Student: The target is a DUF4314 domain-containing protein from Eubacteriales.

Target sequence: MIKAEKLQTLQIQYPFGSRIELLQMDDPTSPLVGTKGTIIGVDDIGDILVDWDNGSFLNVVLEVDRIRKNSE

Starting minibinder: SLLDDLLDVLEEAAKEIAEKYKDEVKNLSIEELYKFVKKVASEYEDEVEKLIKEVEKKYGVDDEDIVDTMLRVFHRILKSFLNMARQ

This is the structural model for those sequences.
Amino acid sequence: MIKAEKLQTLQIQYPFGSRIELLQMDDPTSPLVGTKGTIIGVDDIGDILVDWDNGSFLNVVLEVDRIRKNSE
Amino acid sequence: SLLDDLLDVLEEAAKEIAEKYKDEVKNLSIEELYKFVKKVASEYEDEVEKLIKEVEKKYGVDDEDIVDTMLRVFHRILKSFLNMARQ
Repeated sequence: MIKAEKLQTLQIQYPFGSRIELLQMDDPTSPLVGTKGTIIGVDDIGDILVDWDNGSFLNVVLEVDRIRKNSE
Repeated sequence: SLLDDLLDVLEEAAKEIAEKYKDEVKNLSIEELYKFVKKVASEYEDEVEKLIKEVEKKYGVDDEDIVDTMLRVFHRILKSFLNMARQ
């Protein structure tokens, strides 16, 4: 469980509904680099919950994955 | 590198564990799958932590923040393998 202050900071940085793009992820079911997704929350262990456009819901681990925020 | 070796070790561990439970996830909803993965990941947490620390030792690293991050990565990899088996 992450501290409430860190969770709140992440929720401000990655708000529900934000559009992102995957830049790097090492996972056996990773979306392709360049896949876009919509943030649906931050969980209690600090990972970003994402609804990827390819249909995946794989979460982002910010410490090891790379994403970019998009305006669209 | 340390990260590459960690990812390799975690992927192999998650693959072996997922193979053990693959038949138990076949008919689960996505919500049931995530609860099941959380349970299994918890059962193997101490063993996986030991694997992570063994890799760290090869690089002269002793960093609990890396251990905590890699346990979260393990959880995701296990979820990925078990979701593949469910489908």

Tutor: Every structure and change in binding here is a prediction, not a measurement.

Student: What does R76V do in the binder's third helix?

Tutor: Predicted affinity decreases sharply. Arg76 forms salt bridges with the target's Asp27 and Asp65, hydrogen-bonds to its Asn59 backbone, and lies against its Met25 and Leu58. Short, uncharged valine cannot supply those polar links, and no reliable complex emerges. The start remains the working design.

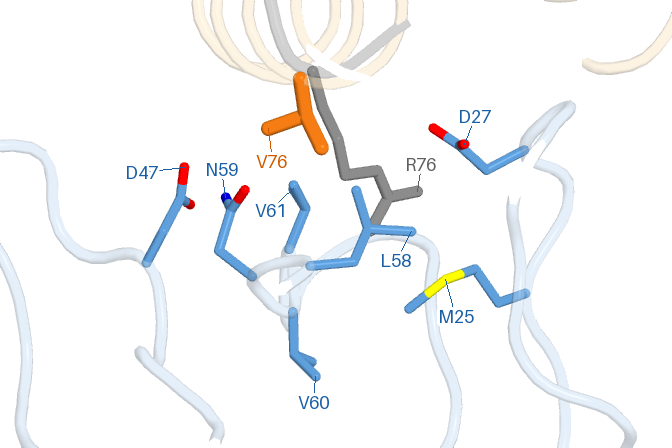
R76V, with the old side chain gray, the new one orange, and target residues including Asp27, Leu58 and Asn59 blue. Only one of the repeated predictions is pictured each time, with dashes for its possible hydrogen bonds; the text counts only contacts that most of the models share.

Student: And L7N, in the first helix?

Tutor: Predicted affinity increases, making this the working design. Leu7 rests against the target's Asp26, whereas Asn7 only grazes it. A polar amide may suit that acidic neighbour better than a hydrocarbon does. Elsewhere, binder Arg72 gains packing against target Ile45, while binder Val73 leaves target Val64.

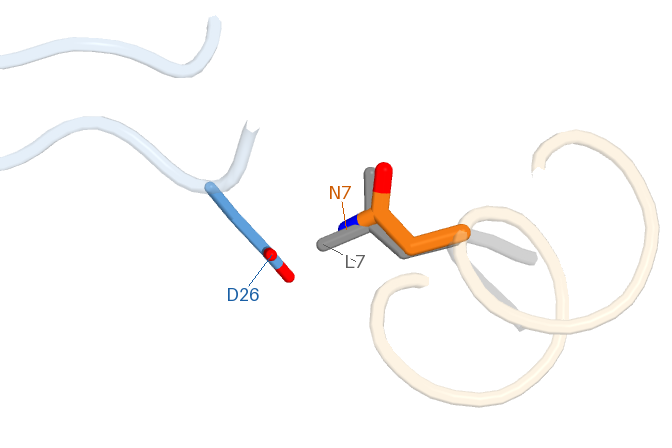
L7N beside the target's Asp26.

Student: What about N7L together with the second helix's Y34E?

Tutor: The pair decreases predicted affinity, so Asn7 and Tyr34 stay. Leucine returns to target Asp26, Glu34 loses tyrosine's faint touch on target Phe57, and binder Ile30 now meets that ring. The previous comparison suggests leucine contributes to the loss, but glutamate's share is unknown.

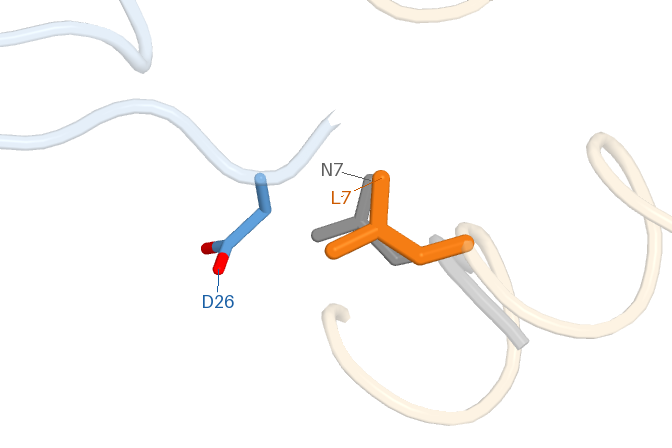
N7L next to the target's Asp26.

Student: How does S80R fare in the third helix?

Tutor: There is a large decrease in predicted affinity. Ser80 hydrogen-bonds to the target's Asp27 and Thr29 and nestles against its Pro28. Arginine is probably too large to fit against this loop, and the binder's placement becomes uncertain.

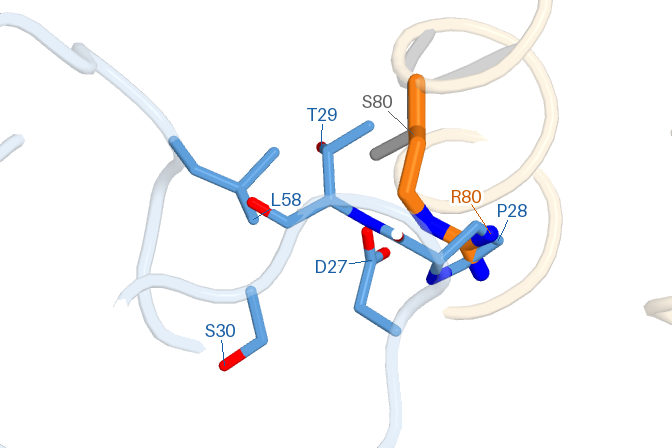
S80R by target residues Asp27, Pro28 and Thr29.

Student: What happens with R72S, on the same helix?

Tutor: Predicted affinity falls steeply, with no dependable bound arrangement. Arg72 pairs with the target's Asp47 and Glu63 and donates a hydrogen bond to its Ile45 backbone. Serine is polar, but presumably lacks the reach and charge to join these groups.

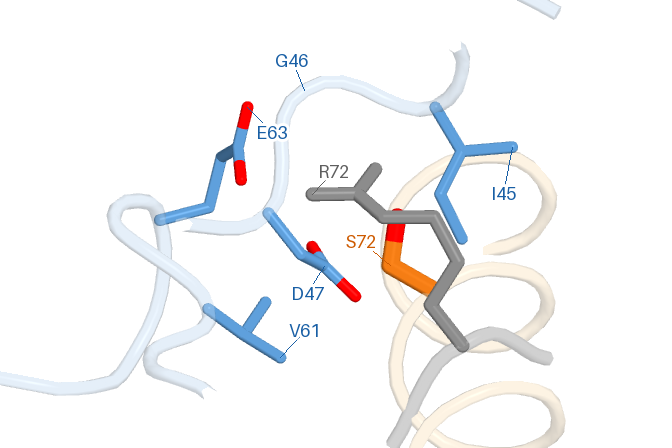
R72S with target residues Ile45, Asp47 and Glu63.

Student: Suppose N7K comes with S80F?

Tutor: Predicted affinity decreases greatly, and the new contacts cannot be trusted. Lysine replaces an asparagine that only brushes target Asp26, while phenylalanine removes the hydroxyl that bonds to target Asp27 and Thr29. Crowding at position 80 would agree with S80R, though this design cannot separate the mutations.

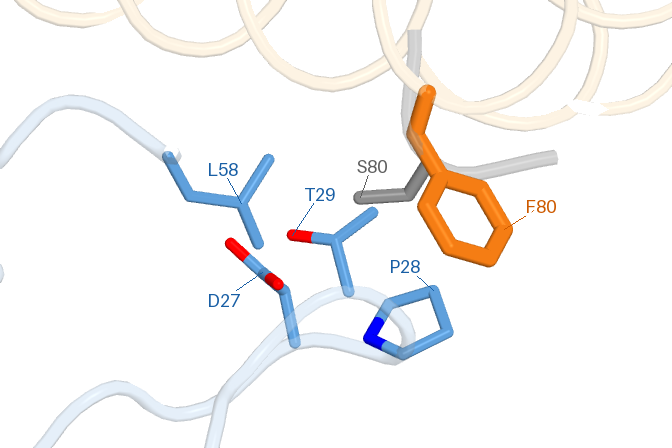
S80F near the target's Asp27, Pro28 and Thr29.

Student: And R76Q with F81R, both in the third helix?

Tutor: Together they bring a steep decrease in predicted affinity and leave the binder's position unresolved. Glutamine lacks Arg76's charge for target Asp27 and Asp65, and Arg81 replaces a ring that rests on target Pro28. Either loss could matter.

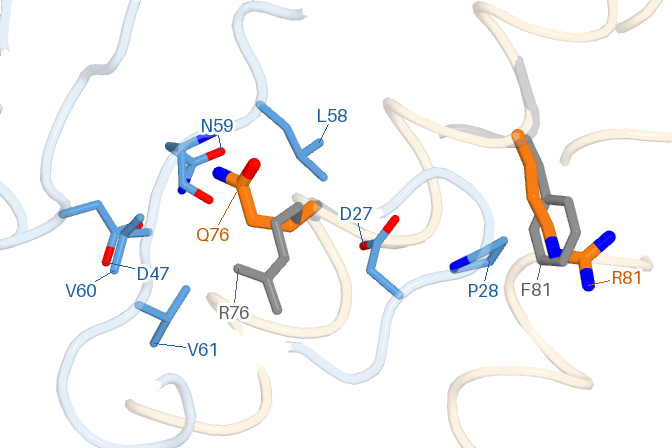
R76Q and F81R among target residues including Asp27, Pro28 and Asn59.

Student: What does R76N do by itself?

Tutor: It decreases predicted affinity sharply, giving no convincing complex. Asparagine can form hydrogen bonds, but it is short and neutral, so polarity alone seems insufficient between the target's two aspartates.

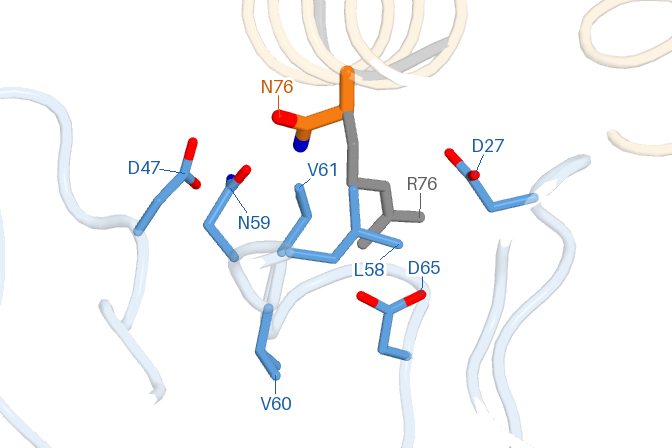
R76N with the target's Asp27, Asn59 and Asp65.

Student: How about R72A?

Tutor: Predicted affinity drops far below the working design's, and the binding geometry is uncertain. Alanine suits helices, but its methyl group cannot bridge target Asp47 and Glu63. As with serine, the missing guanidinium group is the likely cause.

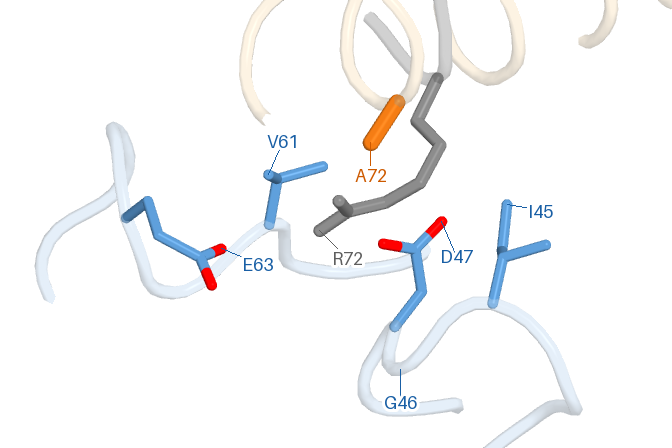
R72A near target residues Ile45, Asp47 and Glu63.

Student: What does R76V do now that the binder carries Asn7?

Tutor: Again the decrease in predicted affinity is large, with no reliable placement. Asn7 apparently cannot compensate for losing arginine's links to target Asp27, Asn59 and Asp65.

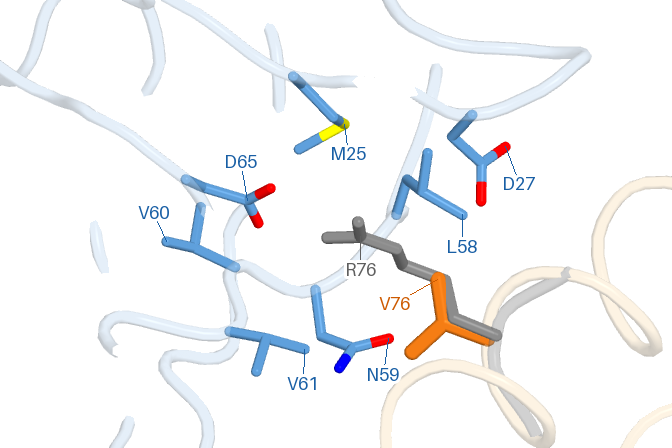
R76V amid the target's Met25, Asp27, Asn59 and Asp65.

Student: And K79A, in the third helix?

Tutor: Predicted affinity decreases. Lys79 hydrogen-bonds to target Asn59, whereas alanine finds no lasting partner. Binder Ser80 also loses its packing against target Pro28, and binder Asp4 approaches the like-charged target Asp26. These costs seem to outweigh new contacts from binder Ile30 and Tyr34 to target Phe57.

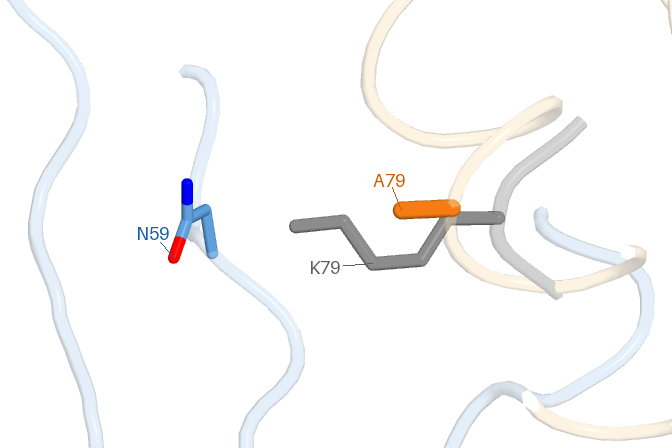
K79A beside the target's Asn59.

Student: What comes of combining Y34L and V73F?

Tutor: Predicted affinity decreases heavily, and no clear binding mode remains. Tyr34 only skims target Phe57, while Val73, in the third helix, sits against target Val61. A bulky ring next to binder Arg72 might crowd the interface, but neither mutation is tested alone.

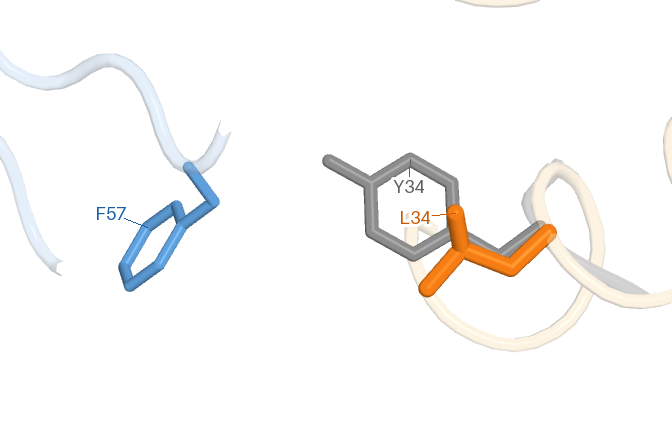
Y34L by the target's Phe57.

Student: How does R76L compare with the working design?

Tutor: Its predicted affinity is far lower, and the complex is poorly defined. Leucine could in principle lie against target Met25 and Leu58, but it offers the nearby aspartates no charge. Hydrophobic contact alone appears inadequate here.

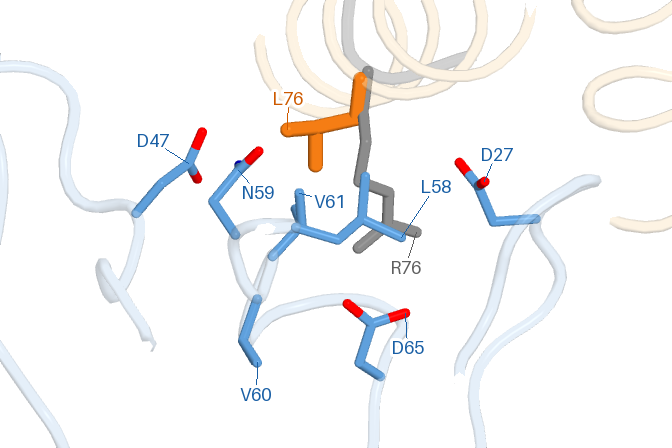
R76L among the target's Asp27, Leu58, Asn59 and Asp65.

Student: What about T69R plus I77Y, along the third helix?

Tutor: This design shows a large decrease in predicted affinity. Thr69 lies against target Glu63, and Ile77 against target Pro28. Arginine near a glutamate looks attractive, but both replacements need more room. Without a trustworthy complex, the cause stays open.

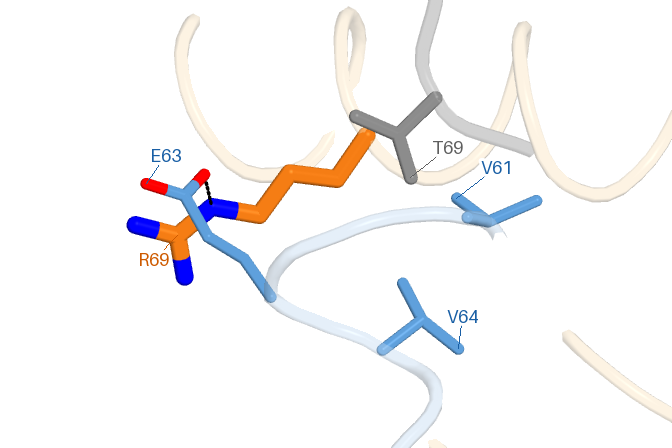
T69R near target residues Val61, Glu63 and Val64.

Student: What follows from S80W?

Tutor: Predicted affinity decreases sharply, and the binder finds no settled position. Tryptophan puts a double ring where serine's hydroxyl meets target Asp27 and Thr29. As with arginine and phenylalanine, the likely problem is too much bulk along with lost hydrogen bonds.

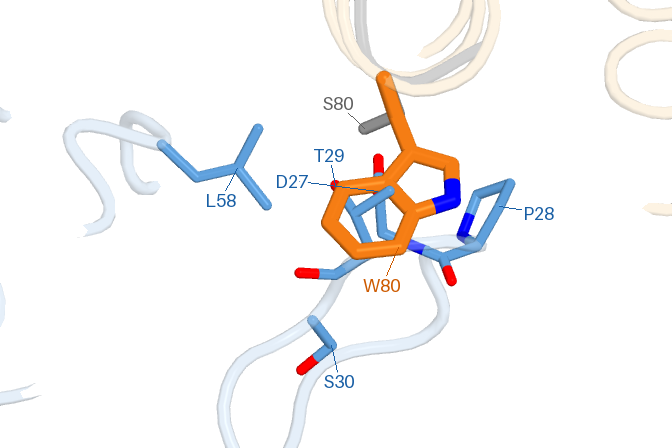
S80W beside the target's Asp27, Pro28 and Thr29.

Student: And I77F on its own?

Tutor: Predicted affinity increases, and Phe77 joins Asn7 in the working design. Isoleucine touches only target Pro28, while phenylalanine covers target Asp27 as well. Aromatic rings often stack well on proline, which may outweigh binder Val73 losing contact with target Val61. The earlier loss with tyrosine therefore probably reflects its hydroxyl or the accompanying T69R, rather than the ring itself.

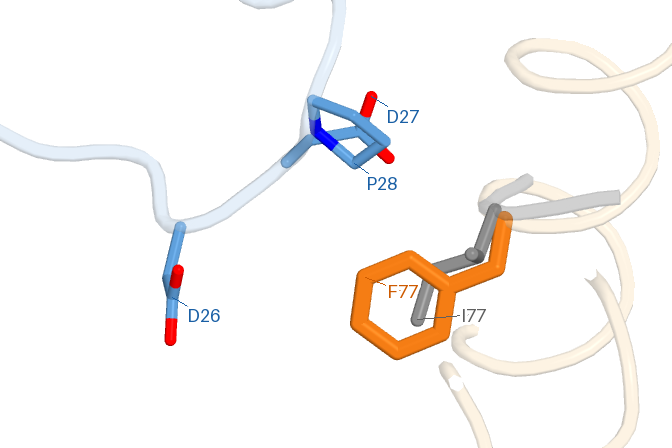
I77F with target residues Asp26, Asp27 and Pro28.

Student: What does L3E do in the first helix?

Tutor: It decreases predicted affinity greatly, so Leu3 stays. Neither side chain keeps a consistent contact with the target, so the contacts do not explain this. Glutamate might disturb the binder's own packing or be repelled by the acidic target.

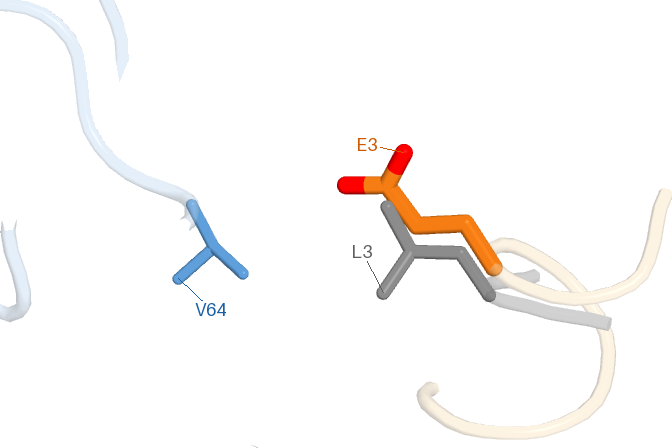
L3E with the target's Val64.

Student: How about E11M, in the first helix, together with K79F?

Tutor: The pair increases predicted affinity, and both mutations enter the working design. Glu11 hardly reaches target Pro28, whereas Met11 settles against it. Phe79 trades lysine's hydrogen bond to target Asn59 for packing against target Leu58, and binder Tyr34 gains contact with target Leu49. Added hydrophobic contact is a plausible reason, though neither mutation can be credited alone.

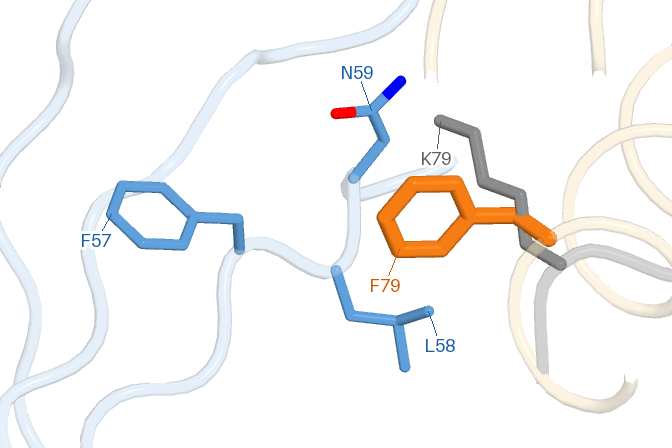
K79F by target residues Phe57, Leu58 and Asn59.

Student: And K38R, in the second helix, with R72W?

Tutor: Predicted affinity decreases steeply, with no credible bound structure. Arg38 retains the charge with which lysine pairs with target Asp44, but tryptophan cannot replace Arg72's salt bridges to target Asp47 and Glu63. R72S and R72A make position 72 the likelier cause, without ruling out K38R.

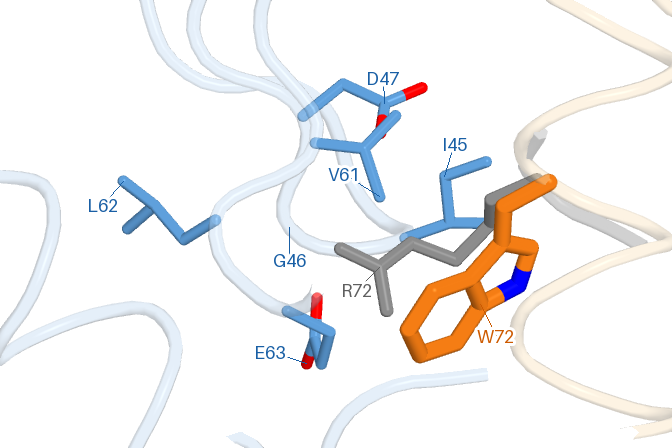
R72W among the target's Ile45, Asp47 and Glu63.

Student: Which design ranks highest overall?

Tutor: The one carrying L7N, E11M, I77F and K79F. Its predicted affinity is far above the start's, and its interface is modelled with confidence.

Final sequence: SLLDDLNDVLMEAAKEIAEKYKDEVKNLSIEELYKFVKKVASEYEDEVEKLIKEVEKKYGVDDEDIVDTMLRVFHRFLFSFLNMARQ

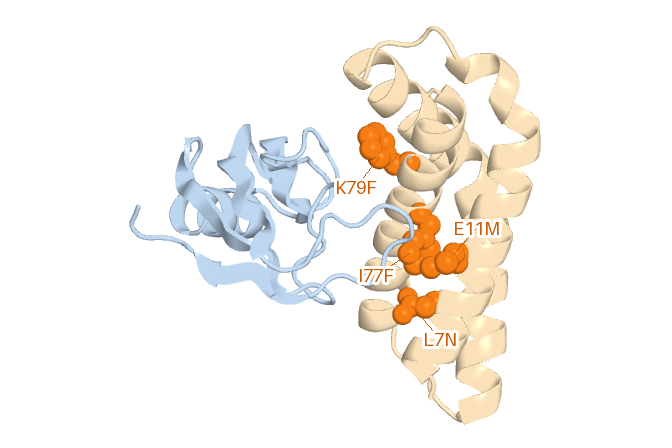
The final complex, with the target pale blue, the binder pale orange, and side chains that differ from the start as orange spheres.

Student: So what does this target want from a binder?

Tutor: The predictions favor a helix presenting two arginines: Arg72 for target Asp47 and Glu63, and Arg76 for target Asp27 and Asp65, each also hydrogen-bonding to the target's backbone. Position 80 is best left as a small serine, bonding to target Asp27 and Thr29.

Around that polar centre they favor hydrophobic side chains: binder Met11, Phe77 and Phe81 on target Pro28, and binder Phe79 on target Leu58. The second helix adds Ile30, Tyr34 and Lys38, which meet target Phe57, Leu49 and Asp44 respectively. Beside target Asp26, asparagine is preferred to leucine at position 7. The predictions argue against replacing either arginine, putting bulk at position 80, trimming position 79 to alanine, or placing glutamate at position 3.